Side-chain swaps in an antibody Fv designed against a CsbD family protein

Target, a CsbD family protein from Actinomycetota: MGFLDRLLGRGKKTAGEMTGDSSMKSEGMHQEQQGMAEDRAETAEGMAQAEREKAAEHQAERDS

Starting Fv: VH: QVQLVQSGAEVKKPGSSVKVSCKASGYTESLKLINWVRQAPGQGLEWIGQIIPADGITNYNAKFQGRVTITVDKSTTTAYMELSSLRSEDTAVYFCAGLARLSSGAIGVYWGQGTTVTVSS VL: DIQMTQSPSSLSASVGDRVTITCKASQDVDDELAWYQQKPGKAPKFLIYYASNLHWGVPDRFSGSGSGTDFTLTISSLQPEDFATYFCQQLYDLPFTFGQGTKLEIK

The predicted pose of the binder on its target:
């Protein structure tokens, strides 16, 4: 779930900026980027699944 | 599945402090982020701040910076929000809200029942 | 801080109506927009995240759209249990600000 990783990363990045903790800021940025990458993967899988379901539906119509 | 139960209503005088508790039960390991939100009578929602329980990392709305402290006691699975130097405009219902990572990969969103804080002389 | 402005502030509608509520951000928030439903005396209920994704358990008569600065919540056929106040919230930058709310009342 990329949503939660985005929020957690955003929180760590902001806290690192506010306290001058560059390690925490960097960790937050990486976790935020990881969340965005997870969301792209989820979107791609959702689109691929929708295409598989549509293809199966069209095949069922032909076979009827 | 997580339940969040908040402490009871409070009546406070201006200049004092209030500490609202939010006790988590159930699969509390799944809770990754706790937000605090308030709502003045007849008004909208206002974000106060958050805590990441794993690391104790906090962020606060600048409006409350210097007056608010959010903490977690891991041994009791209880989060706290303390607001100091209370004013009449701090009269509101205070909510905790937890974001969880479920085993399915979905997000769990759980709210406490709210705590009414009334500030009056 | 990013300001969130909802329109209308209140709305009267009948059961079965199609209802549209809008939310405008003071700056680009990508798709980082959530919608909540709140009934009197209750905590808010999470409805939609990423502008258009239904949270599990939310009826599919609810839908969301938009990106950038302009967002819309739509209820396709209003039910009695949908009379409530609705809030948007941006999750793009801290502090995570809410819109002022839209009260949906029975006509």
């Amino acid at each position: 779930m990329g949503f939660l990783d985005r929020l957690l990363g955003r929180g760590k990045k902001t806290a690192g900026e506010m306290t001058g903790d560059s390690s925490m800021k960097s960790e937050g940025m990486h976790q935020e980027q990881q969340g965005m990458a997870e969301d792209r993967a989820e979107t791609a899988e959702g689109m691929a699944q929708a295409e598989r379901e549509k293809a199966a539906e069209h095949q069922a119509e032909r076979d009827s | 599945q997580v339940q969040l139960v908040q402490s009871g209503a409070e009546v406070k005088k201006p200049g004092s402090s209030v500490k609202v508790s939010c006790k988590a039960s159930g699969y509390t390991e799944s809770l990754k982020l706790i937000n605090w939100v308030r709502q003045a009578p007849g008004q909208g929602l206002e974000w106060i701040g958050q805590i990441i329980p794993a690391d104790g990392i906090t962020n606060y709305n600048a409006k409350f910076q210097g007056r608010v402290t959010i903490t977690v006691d891991k041994s009791t699975t209880t989060a706290y929000m303390e607001l100091s130097s209370l004013r009449s405009e701090d009269t509101a219902v205070y909510f905790c809200a937890g974001l969880a990572r479920l085993s399915s990969g979905a997000i769990g969103v759980y709210w406490g029942q709210g705590t009414t804080v009334t500030v009056s002389s | 801080d990013i300001q969130m402005t909802q329109s209308p502030s209140s709305l009267s509608a009948s059961v079965g109506d199609r209802v549209t509520i809008t939310c405008k951000a003071s700056q680009d928030v990508d798709d980082e927009l959530a919608w909540y439903q709140q009934k009197p005396g209750k905590a808010p209920k999470f409805l939609i995240y990423y502008a258009s994704n239904l949270h599990w358990g939310v009826p599919d008569r609810f839908s969301g759209s938009g990106s950038g600065t302009d967002f819309t919540l739509t209820i396709s056929s209003l039910q009695p249990e949908d009379f409530a106040t609705y809030f948007c919230q941006q999750l793009y930058d801290l502090p995570f600000t809410f819109g002022q709310g839209t009260k949906l009342e029975i006509k």

The site is a largely helical stretch at the target's N-terminus, where hydrophobic Phe3, Leu4, Leu7 and Leu8 lie among charged Asp5, Arg6, Arg10 and Lys12. Binder residues are marked HC (heavy chain) or LC (light chain) and numbered sequentially along each chain. All structures and outcomes are computed, and none has been tested by experiment. Each round alters the working design, the best Fv so far.

Round 1. Swapping LC Asp31 to Glu (CDR-L1) and LC Tyr50 to Leu (CDR-L2) gives a better predicted binder, and both swaps are kept. The longer glutamate forms a salt bridge with target Arg6, which aspartate only grazes. Leucine still rests against target Phe3 and Arg6 but gives up tyrosine's hydrogen bonds to target Asp39 and the Phe3 backbone. Either swap could account for the gain.

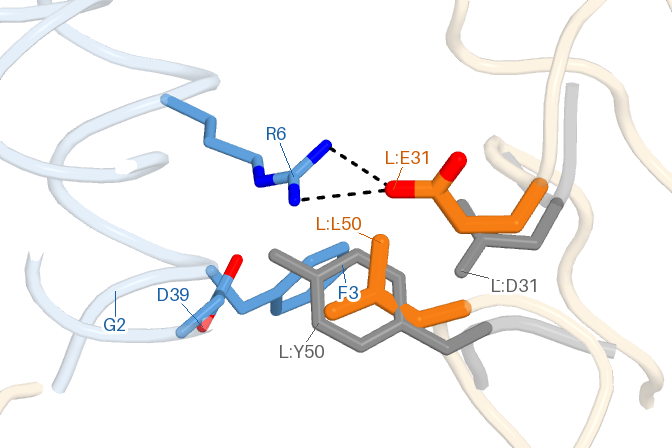
LC Tyr50 to Leu and LC Asp31 to Glu, with old side chains gray, new ones orange, and target Phe3, Arg6 and Asp39 blue. Each close-up shows one of several predicted models, with close polar atoms joined by dashes; some don't hold up in repeat predictions, and the text doesn't count them.

Round 2. With HC Leu99 to Phe (CDR-H3), LC Tyr92 to Gln and LC Phe96 to Leu (both CDR-L3), predicted binding is about unchanged, and the working design stands. HC position 99 trades target Leu4 for Phe3 and Leu7. LC Gln92 gains a backbone hydrogen bond to target Arg10, while LC position 96 loses its contact with that residue. Gains and losses may cancel.

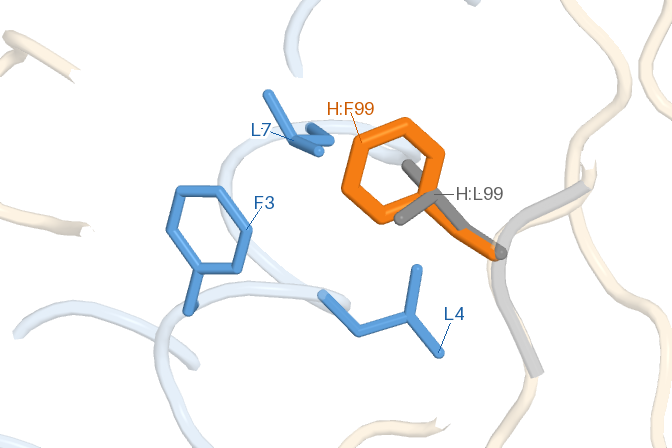
HC Leu99 to Phe beside target Phe3, Leu4 and Leu7.

Round 3. HC Asp55 to Ser and HC Ile57 to Leu, both in CDR-H2, make a poorer predicted binder and are dropped. Neutral serine cannot keep the salt bridge to target Lys12. Leucine retains target Met24 but shifts from Lys12 to Ala15, and HC Ile52 also leaves Lys12. Releasing this lysine plausibly contributes to the decline.

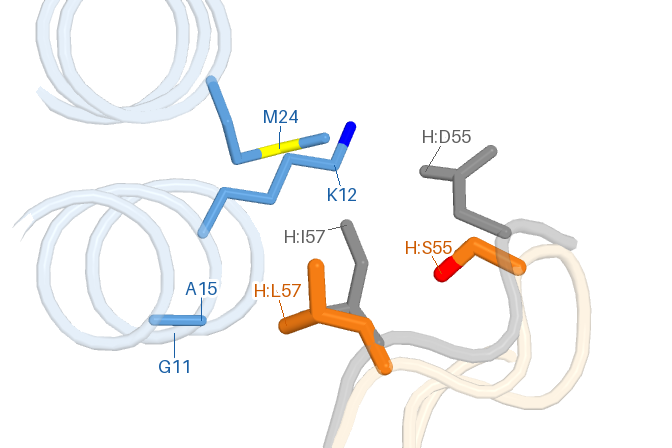
HC Ile57 to Leu and HC Asp55 to Ser near target Lys12, Ala15 and Met24.

Round 4. LC Glu32 to Asn, in CDR-L1, yields a better predicted binder and enters the working design. Salt bridges to target Arg6 and Arg10 become hydrogen bonds, and LC Leu94 replaces LC Phe96 against Arg10. With LC Glu31 already supplying a negative charge, a short neutral amide may fit these arginines better than a second carboxylate.

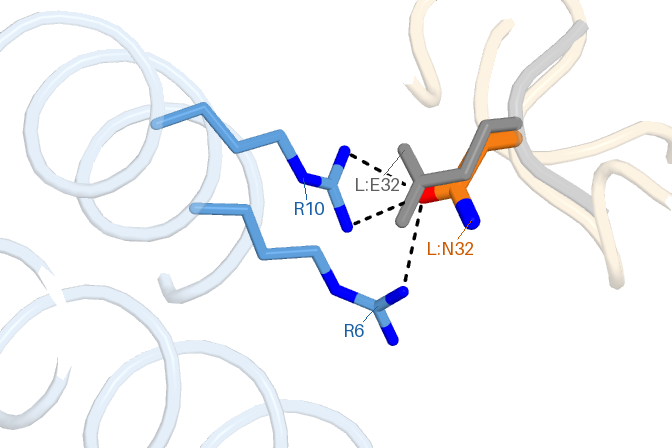
LC Glu32 to Asn with target Arg6 and Arg10.

Round 5. The variant carrying HC Ile57 to Trp, LC Leu50 to Trp and LC Phe96 to Val is a far poorer predicted binder and is set aside. The original residues contact target Met24, Phe3 with Arg6, and Leu7, respectively. The variant cannot be placed reliably on the target, so crowding by two indoles and lost packing at the smaller valine remain conjectures.

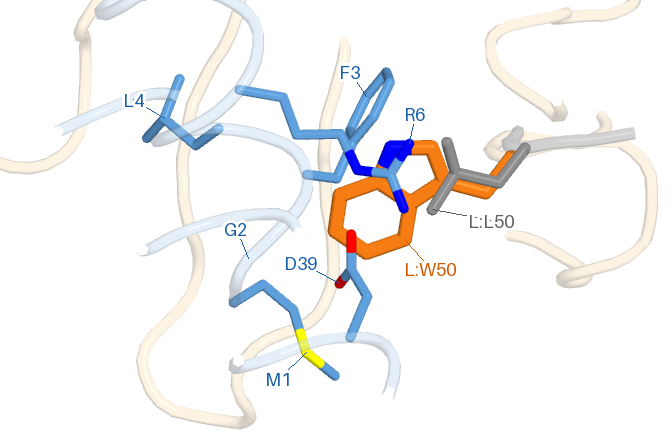
LC Leu50 to Trp, overlaid on the earlier design's pose, near target Phe3, Arg6 and Asp39.

Round 6. LC Leu50 to Arg with LC Leu91 to Gly (CDR-L3) produces a much poorer predicted binder, and neither is kept. Both leucines lie against target Phe3, and LC Leu91 also meets target Leu7. No trustworthy bound arrangement emerges. Glycine removes hydrophobic surface and arginine may repel target Arg6, but their effects cannot be separated.

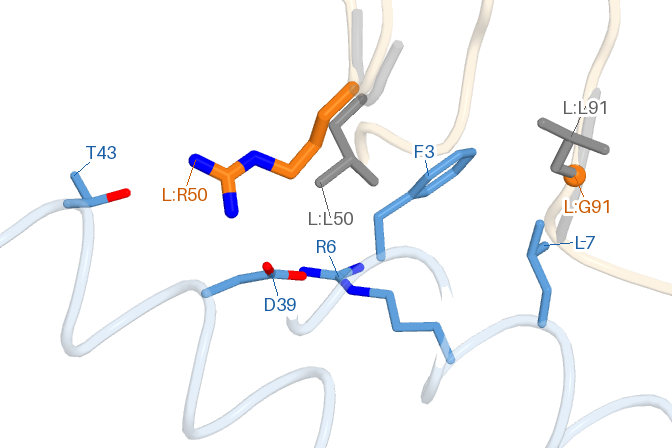
LC Leu50 to Arg and LC Leu91 to Gly, overlaid on the earlier design's pose, near target Phe3, Arg6 and Leu7.

Round 7. Changing HC Asn59 to Phe in CDR-H2 gives a poorer predicted binder, so asparagine stays. Its amide hydrogen-bonds to the backbone of target Gly11 and Ala15, whereas the ring only leans on these residues and Lys12. Other HC contacts with target Leu8, Lys12 and Met24 disappear. New LC contacts with target Arg10, including a salt bridge, apparently do not compensate.

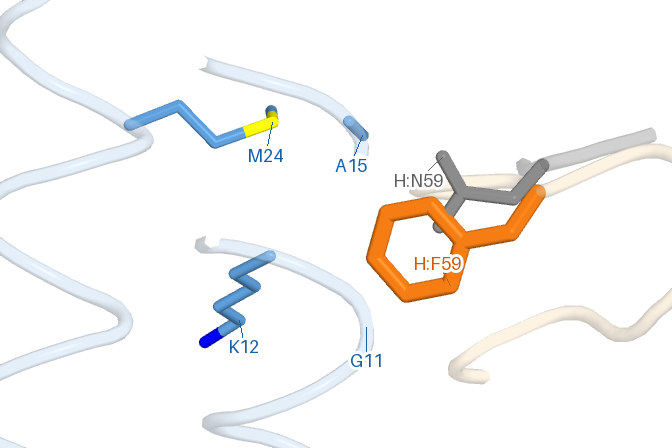
HC Asn59 to Phe near target Gly11, Lys12 and Ala15, with the old binder superposed on the new pose.

Round 8. The framework swap LC Tyr49 to Asp results in a poorer predicted binder and is discarded. Aspartate still touches target Phe3, but HC Ile107 moves from Phe3 to target Leu4. A short carboxylate is probably an unfavorable neighbor for the nonpolar ring.

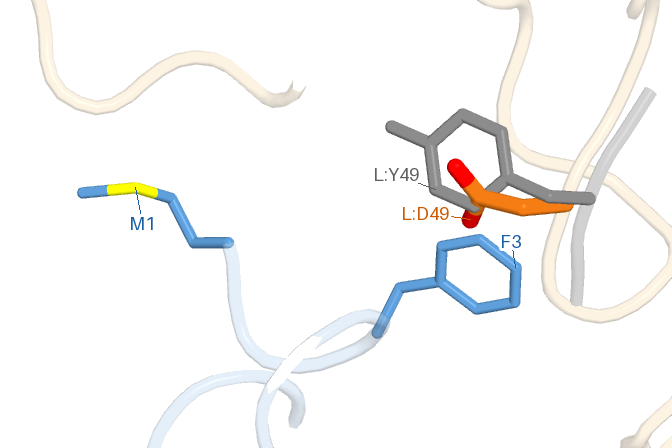
LC Tyr49 to Asp beside target Met1 and Phe3.

Round 9. HC Gly105 to Met, in CDR-H3, leaves predicted binding much the same and is not adopted. Either residue only brushes target Met1, so the added side chain appears to find little to pack against.

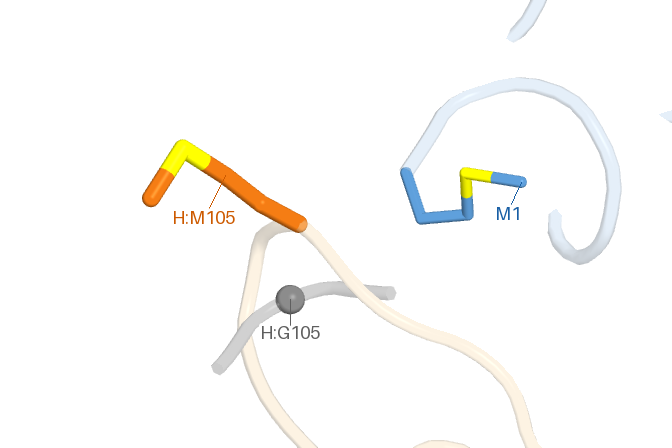
HC Gly105 to Met beside target Met1.

Round 10. Combining HC Ile57 to Leu with LC Tyr49 to Phe makes a far poorer predicted binder, and the working design is retained. Leucine reaches target Lys12 and Ala15 as well as Met24, and phenylalanine preserves the contact with target Phe3. These contacts do not explain so large a decline.

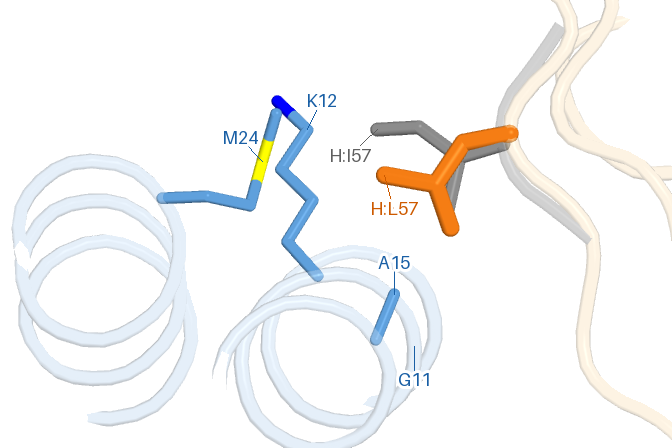
HC Ile57 to Leu near target Lys12, Ala15 and Met24, with the old binder superposed on the new pose.

Round 11. With HC Ile57 to Leu and LC Glu31 to Asp, the Fv is a poorer predicted binder, and both swaps are dropped. Leucine again adds target Lys12 and Ala15, and aspartate here keeps the salt bridge to target Arg6, leaving no evident cause. HC Leu57 is common to three declines, which suggests a preference for β-branched isoleucine, although none of them isolates that swap.

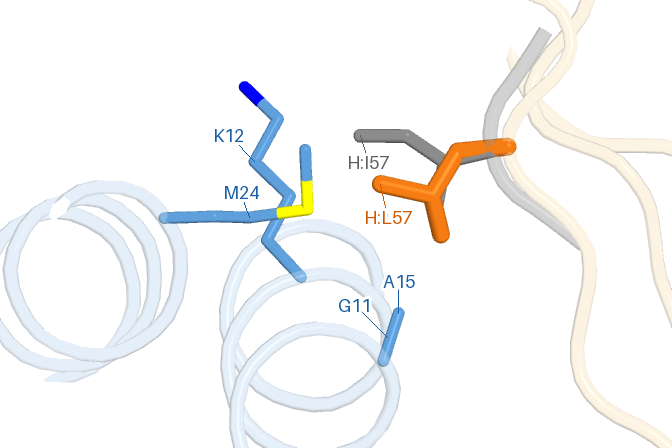
HC Ile57 to Leu with target Gly11, Lys12, Ala15 and Met24.

Round 12. LC Leu91 to Gly and LC Tyr92 to Gln give a much poorer predicted binder and are rejected. LC position 91 loses its packing with target Phe3 and Leu7 and its backbone hydrogen bond to Arg10. LC Gln92 bonds to that arginine through its backbone, but LC Asn32 and LC Leu94 let go of it, and HC Leu33 leaves target Leu7. Since the glutamine is tolerated in round 2, glycine is the likelier cause.

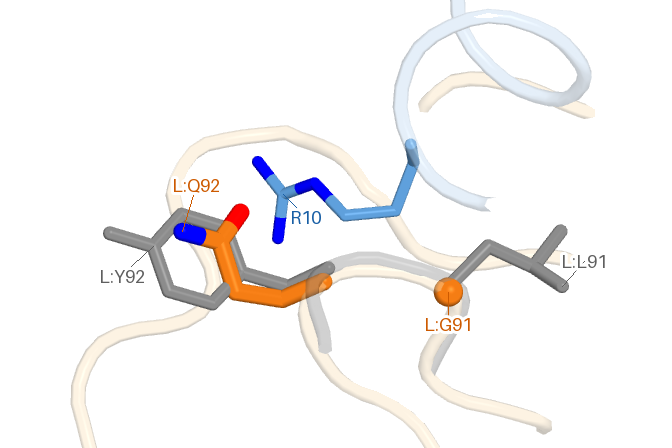
LC Leu91 to Gly and LC Tyr92 to Gln near target Arg10, with the old binder superposed on the new pose.

Round 13. Swapping LC Asn32 to Tyr makes a poorer predicted binder, so asparagine remains. Tyrosine lies against target Arg6 and Arg10 and hydrogen-bonds to Arg6 and target Glu32. However, Arg10 loses its hydrogen bonds with this position and LC Leu91, while gaining one with the LC Tyr92 backbone. The bulky ring seems to disturb the polar network around this arginine.

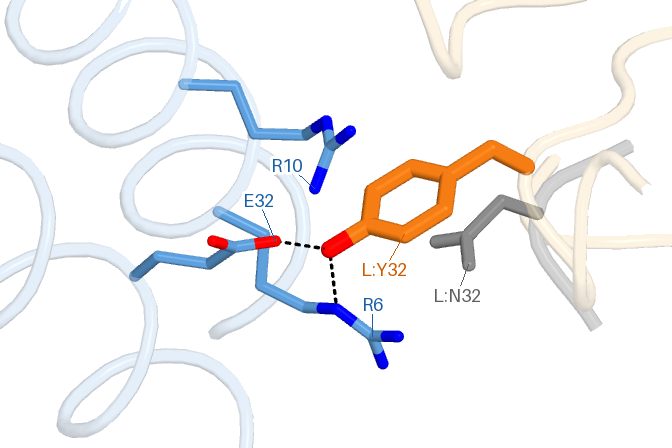
LC Asn32 to Tyr with target Arg6, Arg10 and Glu32.

Round 14. Together, HC Ile107 to Val (CDR-H3), LC Tyr49 to Lys and LC Tyr92 to Leu yield a better predicted binder, and all are kept. The first two positions still contact target Phe3, and the third still only skims target Arg10. The contacts neither explain the gain nor single out a swap. Unlike the aspartate of round 8, lysine has a long aliphatic stem, which may suit the target's ring.

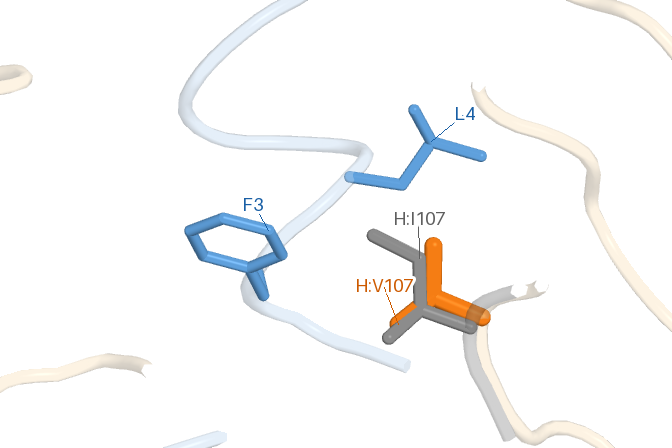
HC Ile107 to Val beside target Phe3 and Leu4.

Round 15. The variant with HC Leu33 to Asn (CDR-H1), HC Ile52 to Leu (CDR-H2) and LC Leu92 to Tyr is a far poorer predicted binder and is discarded. In the working design, HC Leu33 covers target Leu7 and Leu8, HC Ile52 meets target Leu8 and Lys12, and LC Leu92 is peripheral. The variant has no dependable placement. A polar amide facing two leucines is a plausible liability, though the other swaps may contribute.

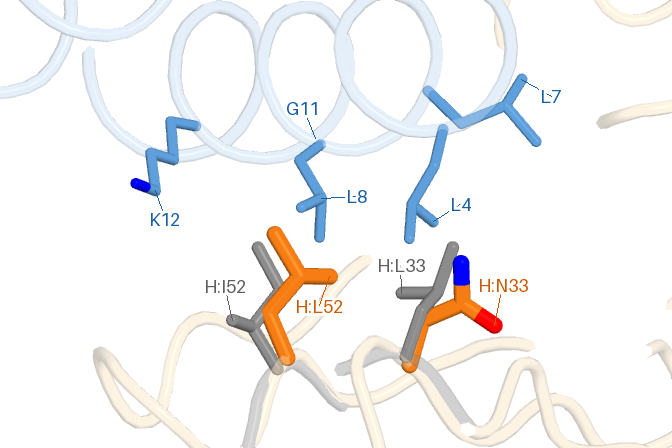
HC Ile52 to Leu and HC Leu33 to Asn, overlaid on the earlier design's pose, near target Leu7, Leu8 and Lys12.

The best design overall comes from round 14 and carries HC Val107 with LC Glu31, Asn32, Lys49, Leu50 and Leu92. It is a far better predicted binder than the starting Fv, and its interface is modelled with moderate confidence.

Final Fv: VH: QVQLVQSGAEVKKPGSSVKVSCKASGYTESLKLINWVRQAPGQGLEWIGQIIPADGITNYNAKFQGRVTITVDKSTTTAYMELSSLRSEDTAVYFCAGLARLSSGAVGVYWGQGTTVTVSS VL: DIQMTQSPSSLSASVGDRVTITCKASQDVDENLAWYQQKPGKAPKFLIKLASNLHWGVPDRFSGSGSGTDFTLTISSLQPEDFATYFCQQLLDLPFTFGQGTKLEIK

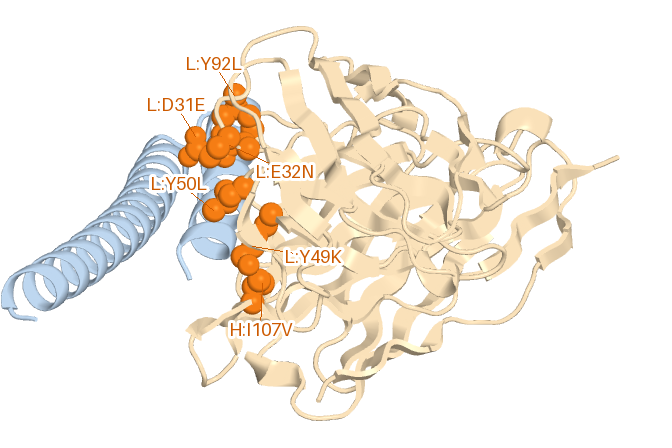
The final complex, with the target pale blue, the binder pale orange and side chains that differ from the start as orange spheres.

The predictions favor hydrophobic cover for the target's N-terminal helix. Target Phe3 is surrounded by LC Phe46, Lys49, Leu50 and Leu91 and by HC Val107, while HC Leu33, Ile52 and Leu99 help cover target Leu4, Leu7 and Leu8. Around this core they favor compact polar partners: LC Asn32 for target Arg6 and Arg10, and HC Asn59 for the target backbone at Gly11 and Ala15. Salt bridges join LC Glu31 to target Arg6 and HC Arg101 to target Asp5.

Single swaps argue against aromatic rings in place of either asparagine, and against aspartate at LC position 49. Less directly, combined swaps disfavor glycine at LC position 91, tryptophan or arginine at LC position 50, and the tested replacements of HC Leu33, Ile52, Asp55 and Ile57. Keeping the aliphatic core and its bordering hydrogen bonds serves predicted binding better than adding bulk.